# Nanobody design against a RidA family protein

Target, a RidA family protein from Actinomycetes: MHPQLDQYVATTEFAFHLAVSSDGLLYTQGVGPVSQTFEVIGGDDLVAQCEFTLKTLDSILEAGGSSRRHLLNWTIYLTDPQGTGEIGSKYLKILPQLCEFVGSHAPTATAAGVSCLFIPGQQIEISAIAKVADS

Starting nanobody, numbered sequentially along the chain: DVQLVESGGGLVQAGGSLGLSCAASGTISSINVMGWYRQAPGKQREMVATSTSDDYTSYADSAKGRFTISRDNAKNTVYLQMNSLKPEDTAVYYCNYIKLPSFMSARQYWGQGTQVTVSS

Folding the sequences together gives this model.
């Protein structure tokens, strides 16, 4: 038991929870466009991968007692397998989806390029910190 | 600040076509996304099509194959050609401009909207 933690959102078969909360804050793990069978959803289309990623993030936030309107921070990882250093085009492609997701409740944000993500073909992963909504 | 002026809406019969245009002026960024959104009565606003300043386009499923977004970067103008219109396309269409004035900081701007009405 972790006496400083308020709740755990569903555990995976690995040693990590989808999210944990403490002191009114919810911390998610990295969320990607990954099926329960560890396959990429959305093919090689970044916009499609982002759509599924955001749907999954939305579900995790709600399961953790939060919502997209309670985001405080998110970190957005985008793949750059050729090492060009130019993830701006990828960020620009998904920017409308990100803006629509948060609406008028935009969190602080970091976007960074990485050579790869855990699942082959995965182009995006998002981790988030949110405020747990009082109920 | 960015100002958006939409034009091209109106009344059209089902199966018809309309072209929308939106000109942006003011503090324009070379790195931006322009797009079209629509809102029908009693519904939430939804994305129709977007175009990045480096010419990547994306479409909602309801628009694919019927609508075409294009842009003229010299005029800071985005266009939406709507073909094979259906009554369910009836909505106010809004122009959207998202600019990235500095690292990861984005600002959104919206036009006043233009009514598209498709009669059956």
């Amino acid at each position: 038991m972790h006496p400083q933690l308020d709740q755990y959102v569903a555990t995976t078969e690995f040693a990590f929870h989808l999210a944990v909360s403490s002191d009114g804050l919810l911390y998610t793990q990295g969320v990607g466009p990954v099926s329960q069978t560890f396959e990429v959803i959305g093919g090689d289309d970044l916009v499609a991968q982002c759509e599924f990623t955001l749907k999954t993030l939305d579900s995790i936030l709600e399961a953790g007692g939060s919502s997209r309107r309670h985001l405080l921070n998110w970190t957005i990882y985008l793949t750059d397998p050729q090492g060009t250093g130019e993830i701006g085009s990828k960020y620009l492609k998904i920017l409308p989806q990100l803006c629509e997701f948060v609406g008028s409740h935009a969190p602080t944000a970091t976007a960074a390029g990485v050579s790869c993500l855990f699942i082959p073909g995965q182009q995006i992963e998002i981790s988030a910190i949110a405020k747990v909504a009082d109920s | 600040d960015v100002q958006l002026v939409e034009s091209g809406g109106g009344l059209v019969q089902a199966g018809g076509s309309l072209g929308l245009s939106c000109a942006a002026s003011g503090t324009i960024s070379s790195i931006n996304v322009m797009g079209w959104y629509r809102q029908a009565p009693g519904k939430q606003r939804e994305m129709v099509a977007t175009s990045t300043s480096d010419d990547y386009t994306s479409y909602a499923d309801s628009a694919k194959g019927r609508f075409t977004i294009s842009r003229d970067n010299a005029k800071n103008t985005v266009y939406l050609q709507m073909n094979s219109l259906k009554p369910e396309d009836t909505a106010v269409y809004y122009c959207n401009y998202i600019k990235l004035p500095s690292f990861m900081s984005a600002r959104q701007y919206w036009g006043q909207g233009t009514q598209v009405t498709v009669s059956s």

All structures and binding outcomes here are computer predictions, not measurements.

## The three CDRs and the target's helical surface

How do S53L and D54Q in CDR2, with I98M in CDR3, affect binding?

Result: They are predicted to impair it. In the parent (the best design so far), Ser53 grazes target Leu92, Asp54 hydrogen-bonds to target Ser89, and Ile98 rests against target Leu95, Pro96 and Cys99. The mutant cannot be placed reliably, so its contacts are unknown.

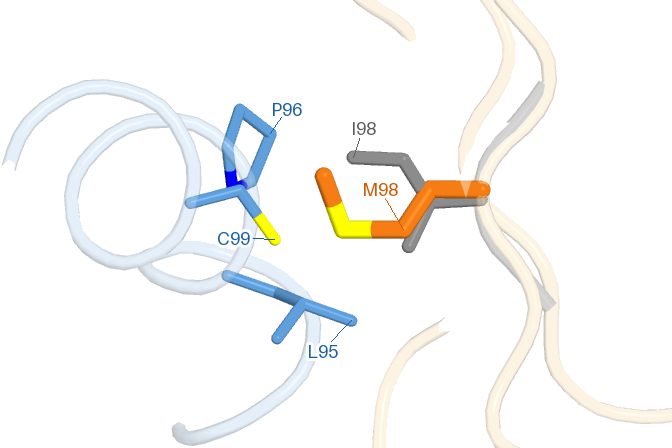
I98M overlaid on the parent's pose, with the old side chain gray, the new one orange, and target Leu95, Pro96 and Cys99 blue. Each close-up shows one of several predicted models, with close polar atoms joined by dashes; some don't hold up in repeat predictions, and the text doesn't count them.

What happens with I98V and L100H in CDR3?

Result: The pair is predicted to be deleterious. The parent's Leu100 lies against target Tyr91 and Leu95. No dependable pose emerges, but a shorter valine and a more polar histidine may cover this nonpolar surface less well.

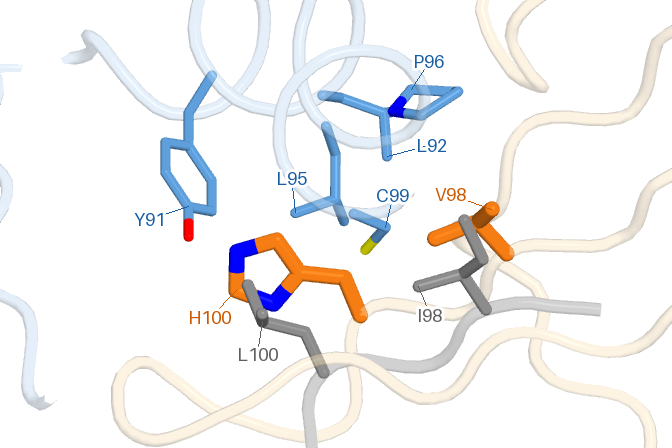
I98V and L100H beside target Tyr91, Leu92, Leu95, Pro96 and Cys99.

What do I31E in CDR1 and S58N in CDR2 do?

Result: Binding is predicted to improve, and both mutations enter the parent. Glu31 meets target Leu92 as isoleucine did, and Asn58, like serine, only brushes target Val47. These similar contacts do not explain the gain.

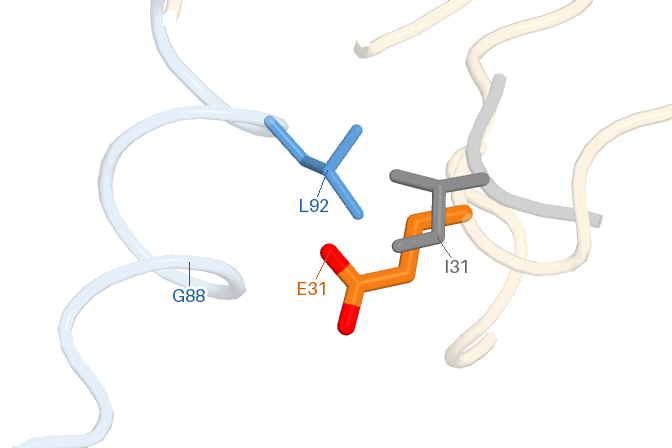
I31E near target Gly88 and Leu92.

How does the design with V33S in CDR1 and I98L fare?

Result: It is predicted to impair binding severely, and its pose is uncertain. The parent's Val33 touches target Leu92 and Pro96, sharing the proline with binder Ile98. Serine offers less nonpolar surface and leucine branches differently, so either might loosen this fit.

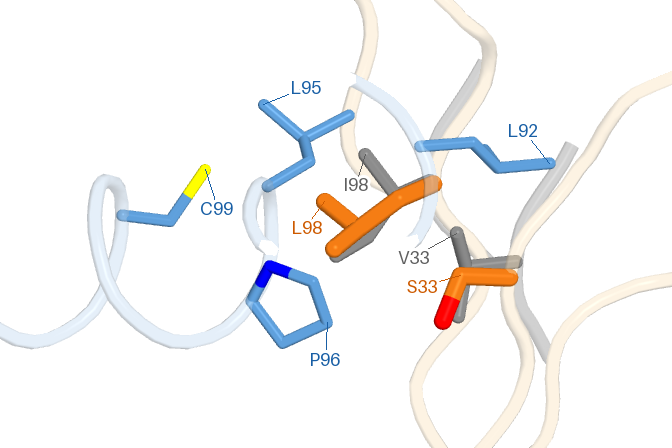
V33S and I98L with target Leu92, Leu95, Pro96 and Cys99.

What follows from E31A, T52R and M104D, one in each CDR?

Result: The trio is predicted to be strongly deleterious. In the parent, Glu31 touches target Leu92, and Thr52 meets target Leu92 and Lys93. Binder Met104 contacts target Tyr91 and Ala111, with a backbone hydrogen bond to the tyrosine. The new contacts are unresolved, but arginine near a lysine, or aspartate against nonpolar groups, could be costly.

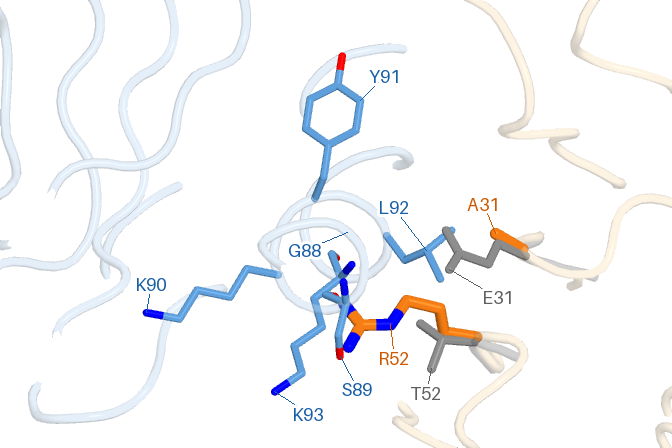
T52R and E31A overlaid on the parent's pose, near target Ser89, Leu92 and Lys93.

What is the effect of N58D, I98V and L100G?

Result: They are predicted to impair binding greatly, leaving no trustworthy pose. The parent's Asn58 is peripheral, while its Leu100 now lies against target Tyr91 and Leu92. Removing that side chain while shortening Ile98 plausibly strips packing from CDR3.

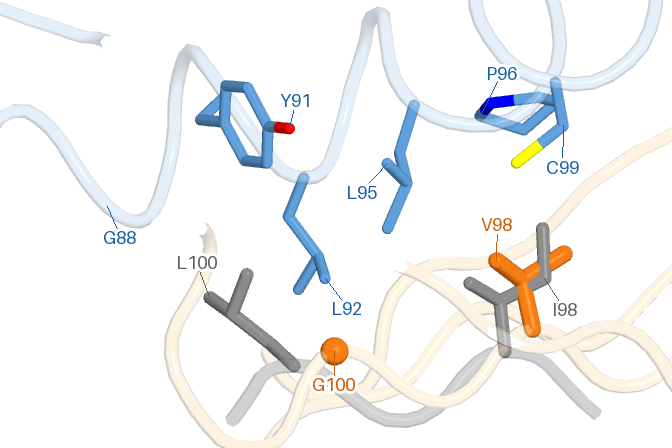
I98V and L100G facing target Tyr91, Leu92, Leu95, Pro96 and Cys99.

How do N32V in CDR1 and M104L compare with the parent?

Result: They are predicted to be deleterious. The parent's Asn32 only skims target Leu92. Leucine keeps binder position 104 hydrophobic, so shape may matter there, but without a reliable pose neither mutation can be singled out.

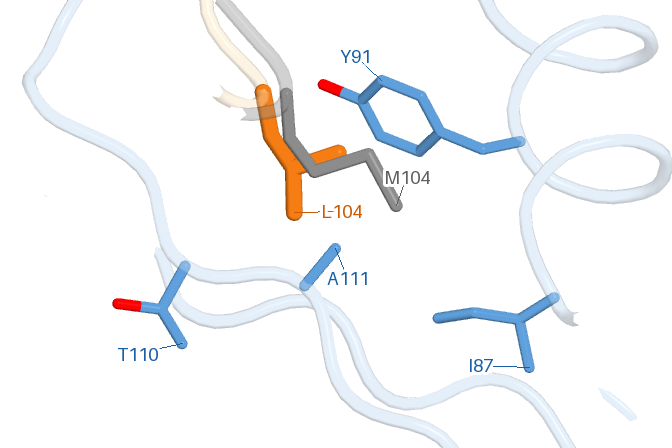
M104L among target Ile87, Tyr91, Thr110 and Ala111.

## CDR2 and its neighbors in CDR1 and CDR3

What comes of V33F, Y56H and N58R?

Result: This design is predicted to be highly deleterious, and its placement is unclear. The parent's Tyr56 lies against target Val47 and Lys93 and hydrogen-bonds to target Asp45. Histidine offers a smaller ring, phenylalanine may crowd the space Val33 fills, and arginine adds charge at the edge.

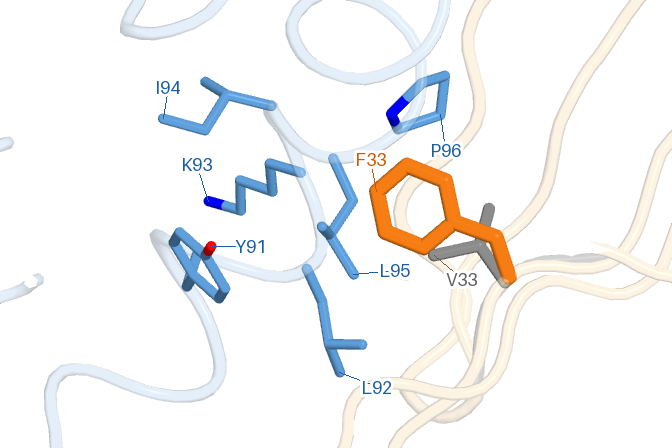
V33F overlaid on the parent's pose, beside target Tyr91 through Pro96.

And Y56D with N58L?

Result: The pair is predicted to impair binding sharply. The mutant's contacts cannot be assigned, but Asp56 lacks the ring that covered target Val47 and Lys93, and it may repel target Asp45.

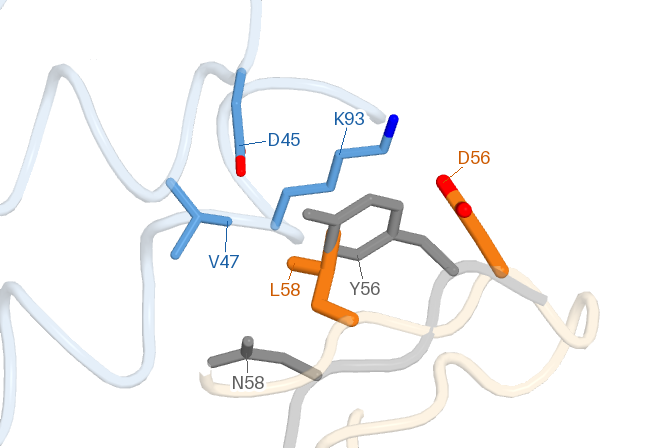
Y56D and N58L near target Asp45, Val47 and Lys93.

How does binding respond to E31D, T50E and L100Y?

Result: It is predicted to be greatly impaired, with no credible pose. The parent's Thr50 sits against target Pro96, where a charge may be hard to bury. The shorter Asp31 and bulkier Tyr100 could also disturb packing around target Leu92.

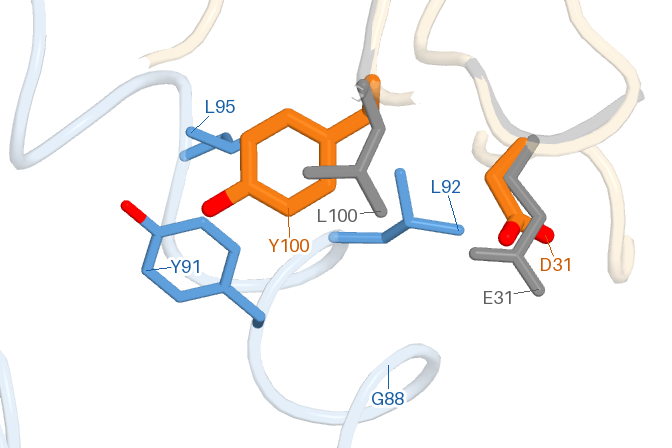
L100Y and E31D overlaid on the parent's pose, with target Gly88, Tyr91, Leu92 and Leu95.

What about D54H with I98V?

Result: A strongly deleterious effect is predicted. Histidine may forfeit the hydrogen bond from binder Asp54 to target Ser89, while valine offers less surface to target Leu95, Pro96 and Cys99. The pose is too uncertain to confirm either idea.

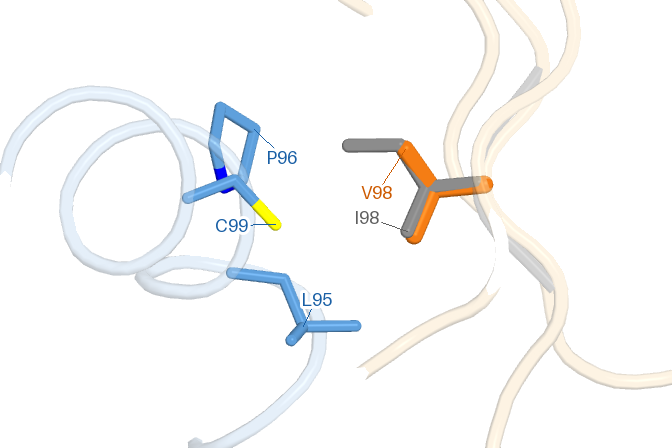
I98V overlaid on the parent's pose, next to target Leu95, Pro96 and Cys99.

What do V33Y and Y56R do together?

Result: They are predicted to impair binding heavily, and the complex is unresolved. Tyrosine may be too large for the space beside target Leu92 and Pro96, while arginine replaces a ring with positive charge near target Lys93.

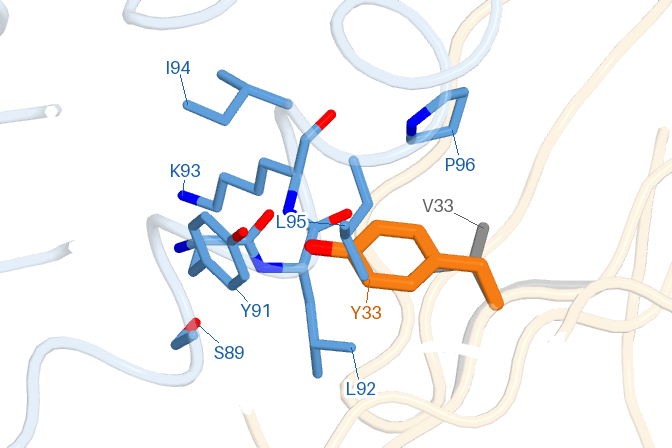
V33Y overlaid on the parent's pose, near target residues including Leu92 and Pro96.

How does Y56F combined with M104P fare?

Result: It is predicted to improve binding greatly, and this design becomes the parent. Phe56 still covers target Val47 and Lys93, although the hydrogen bond to target Asp45 is gone. Pro104 keeps methionine's contacts, including the backbone hydrogen bond, and adds target Ala109 and Thr110.

Nearby, binder Phe103 gains target Tyr91 and Ala111, and binder Leu100 shifts from target Leu92 to Leu95. Proline restricts the backbone and may hold CDR3 in a suitable shape, though neither mutation is tested alone.

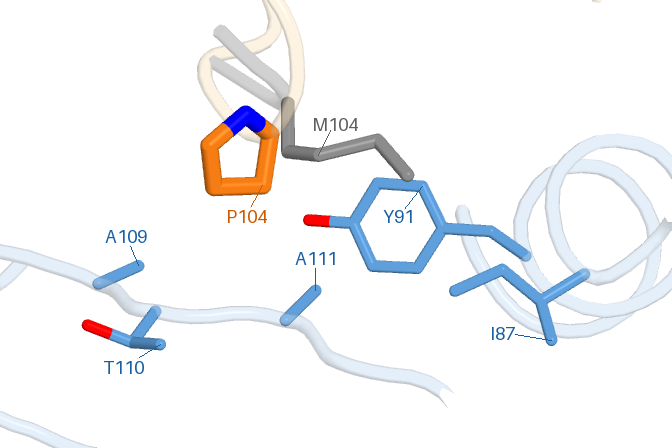
M104P with target Ile87, Tyr91, Ala109, Thr110 and Ala111.

What happens with T50F, F56Y and L100Y?

Result: The combination is predicted to be deleterious. Phe50 still meets target Pro96, and Tyr56 keeps target Val47 and Lys93 without regaining its hydrogen bond. Tyr100 retains target Tyr91 but trades Leu95 for Leu92. Binder Pro104 loses its backbone hydrogen bond and its contacts with target Thr110 and Ala111, suggesting that CDR3 is displaced.

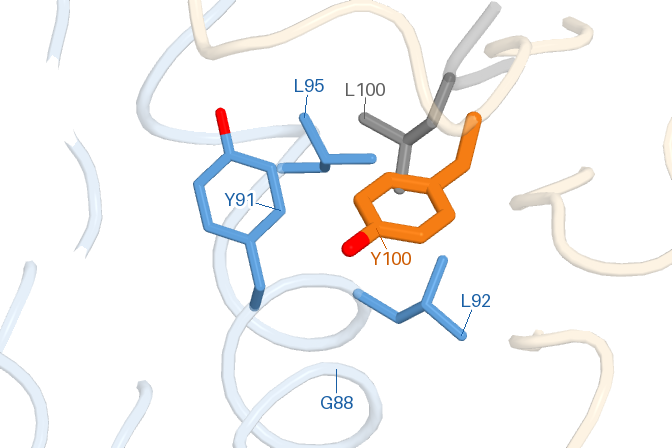
L100Y beside target Gly88, Tyr91, Leu92 and Leu95.

What is the effect of N58L with L100P?

Result: Binding is predicted to be severely impaired. Leu58 meets target Val47 more fully than asparagine did, but Pro100 touches target Leu92 in place of Tyr91 and Leu95. Binder Phe103 and Pro104 both lose target Ala111, and Pro104 also stops packing against target Tyr91. These losses probably outweigh the added CDR2 contact.

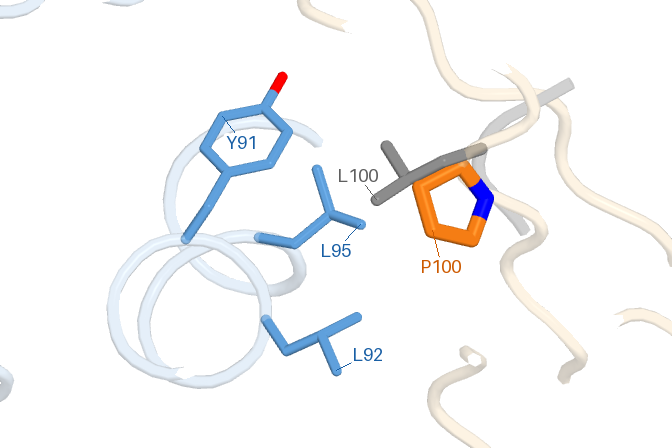
L100P near target Tyr91, Leu92 and Leu95.

## Loop positions around the interface

How do I28L in CDR1, D55G in CDR2 and P101V in CDR3 affect binding?

Result: They are predicted to be beneficial, and all three are kept. None of these positions touches the target consistently, before or after. Binder Phe103 gains target Ile87, while binder Leu100 loses target Leu95. The benefit may come indirectly through loop shape, but the contacts do not settle its cause.

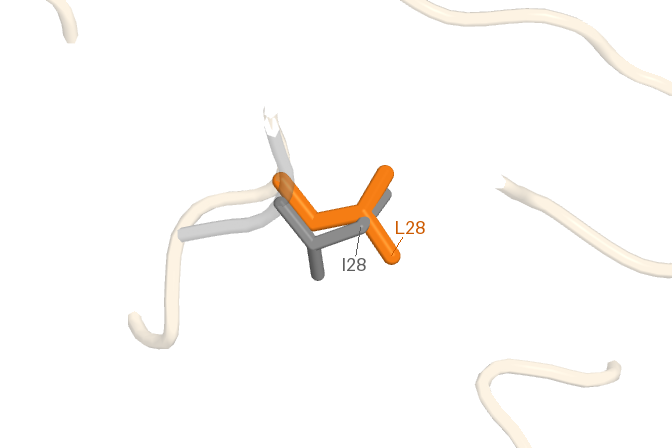
I28L, with no target residue close enough to be drawn.

## The whole interface

The best design overall carries I28L, I31E, D55G, Y56F, S58N, P101V and M104P. It is predicted to bind far better than the starting nanobody, and its interface is modelled with confidence.

Final sequence: DVQLVESGGGLVQAGGSLGLSCAASGTLSSENVMGWYRQAPGKQREMVATSTSDGFTNYADSAKGRFTISRDNAKNTVYLQMNSLKPEDTAVYYCNYIKLVSFPSARQYWGQGTQVTVSS

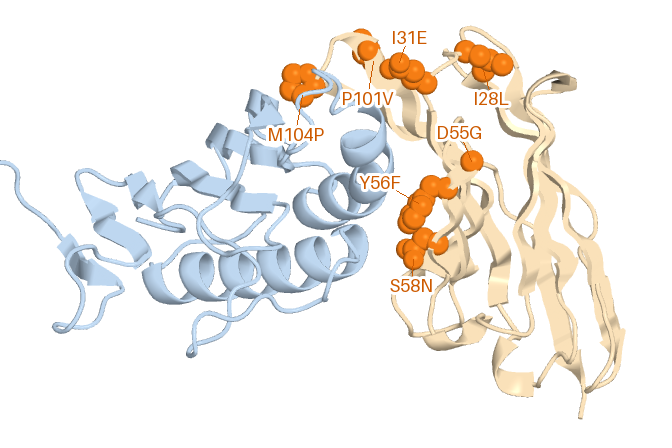
The final complex, with the target pale blue, the binder pale orange and side chains that differ from the start as orange spheres.

The predictions favor a largely nonpolar binding face. Compact binder residues Val33, Thr50 and Thr52 cover target Leu92 and Pro96, while aliphatic Ile98, Leu100 and Ala106 line the target's helical surface from Tyr91 to Cys99. Binder Asp54 supplies a hydrogen bond to target Ser89, and position 56 suits a phenyl ring against target Val47 and Lys93, with no need for a hydroxyl. In CDR3, Phe103 and Pro104 bridge target Tyr91 and the strand from Ala109 to Ala111.

The predictions disfavor designs with serine or large rings at binder position 33, charges at 50, 52, 56 or 104, or replacements for Asp54, Ile98 or Leu100, even conservative ones at 98. Because every design combines mutations, each of these positional preferences remains an inference.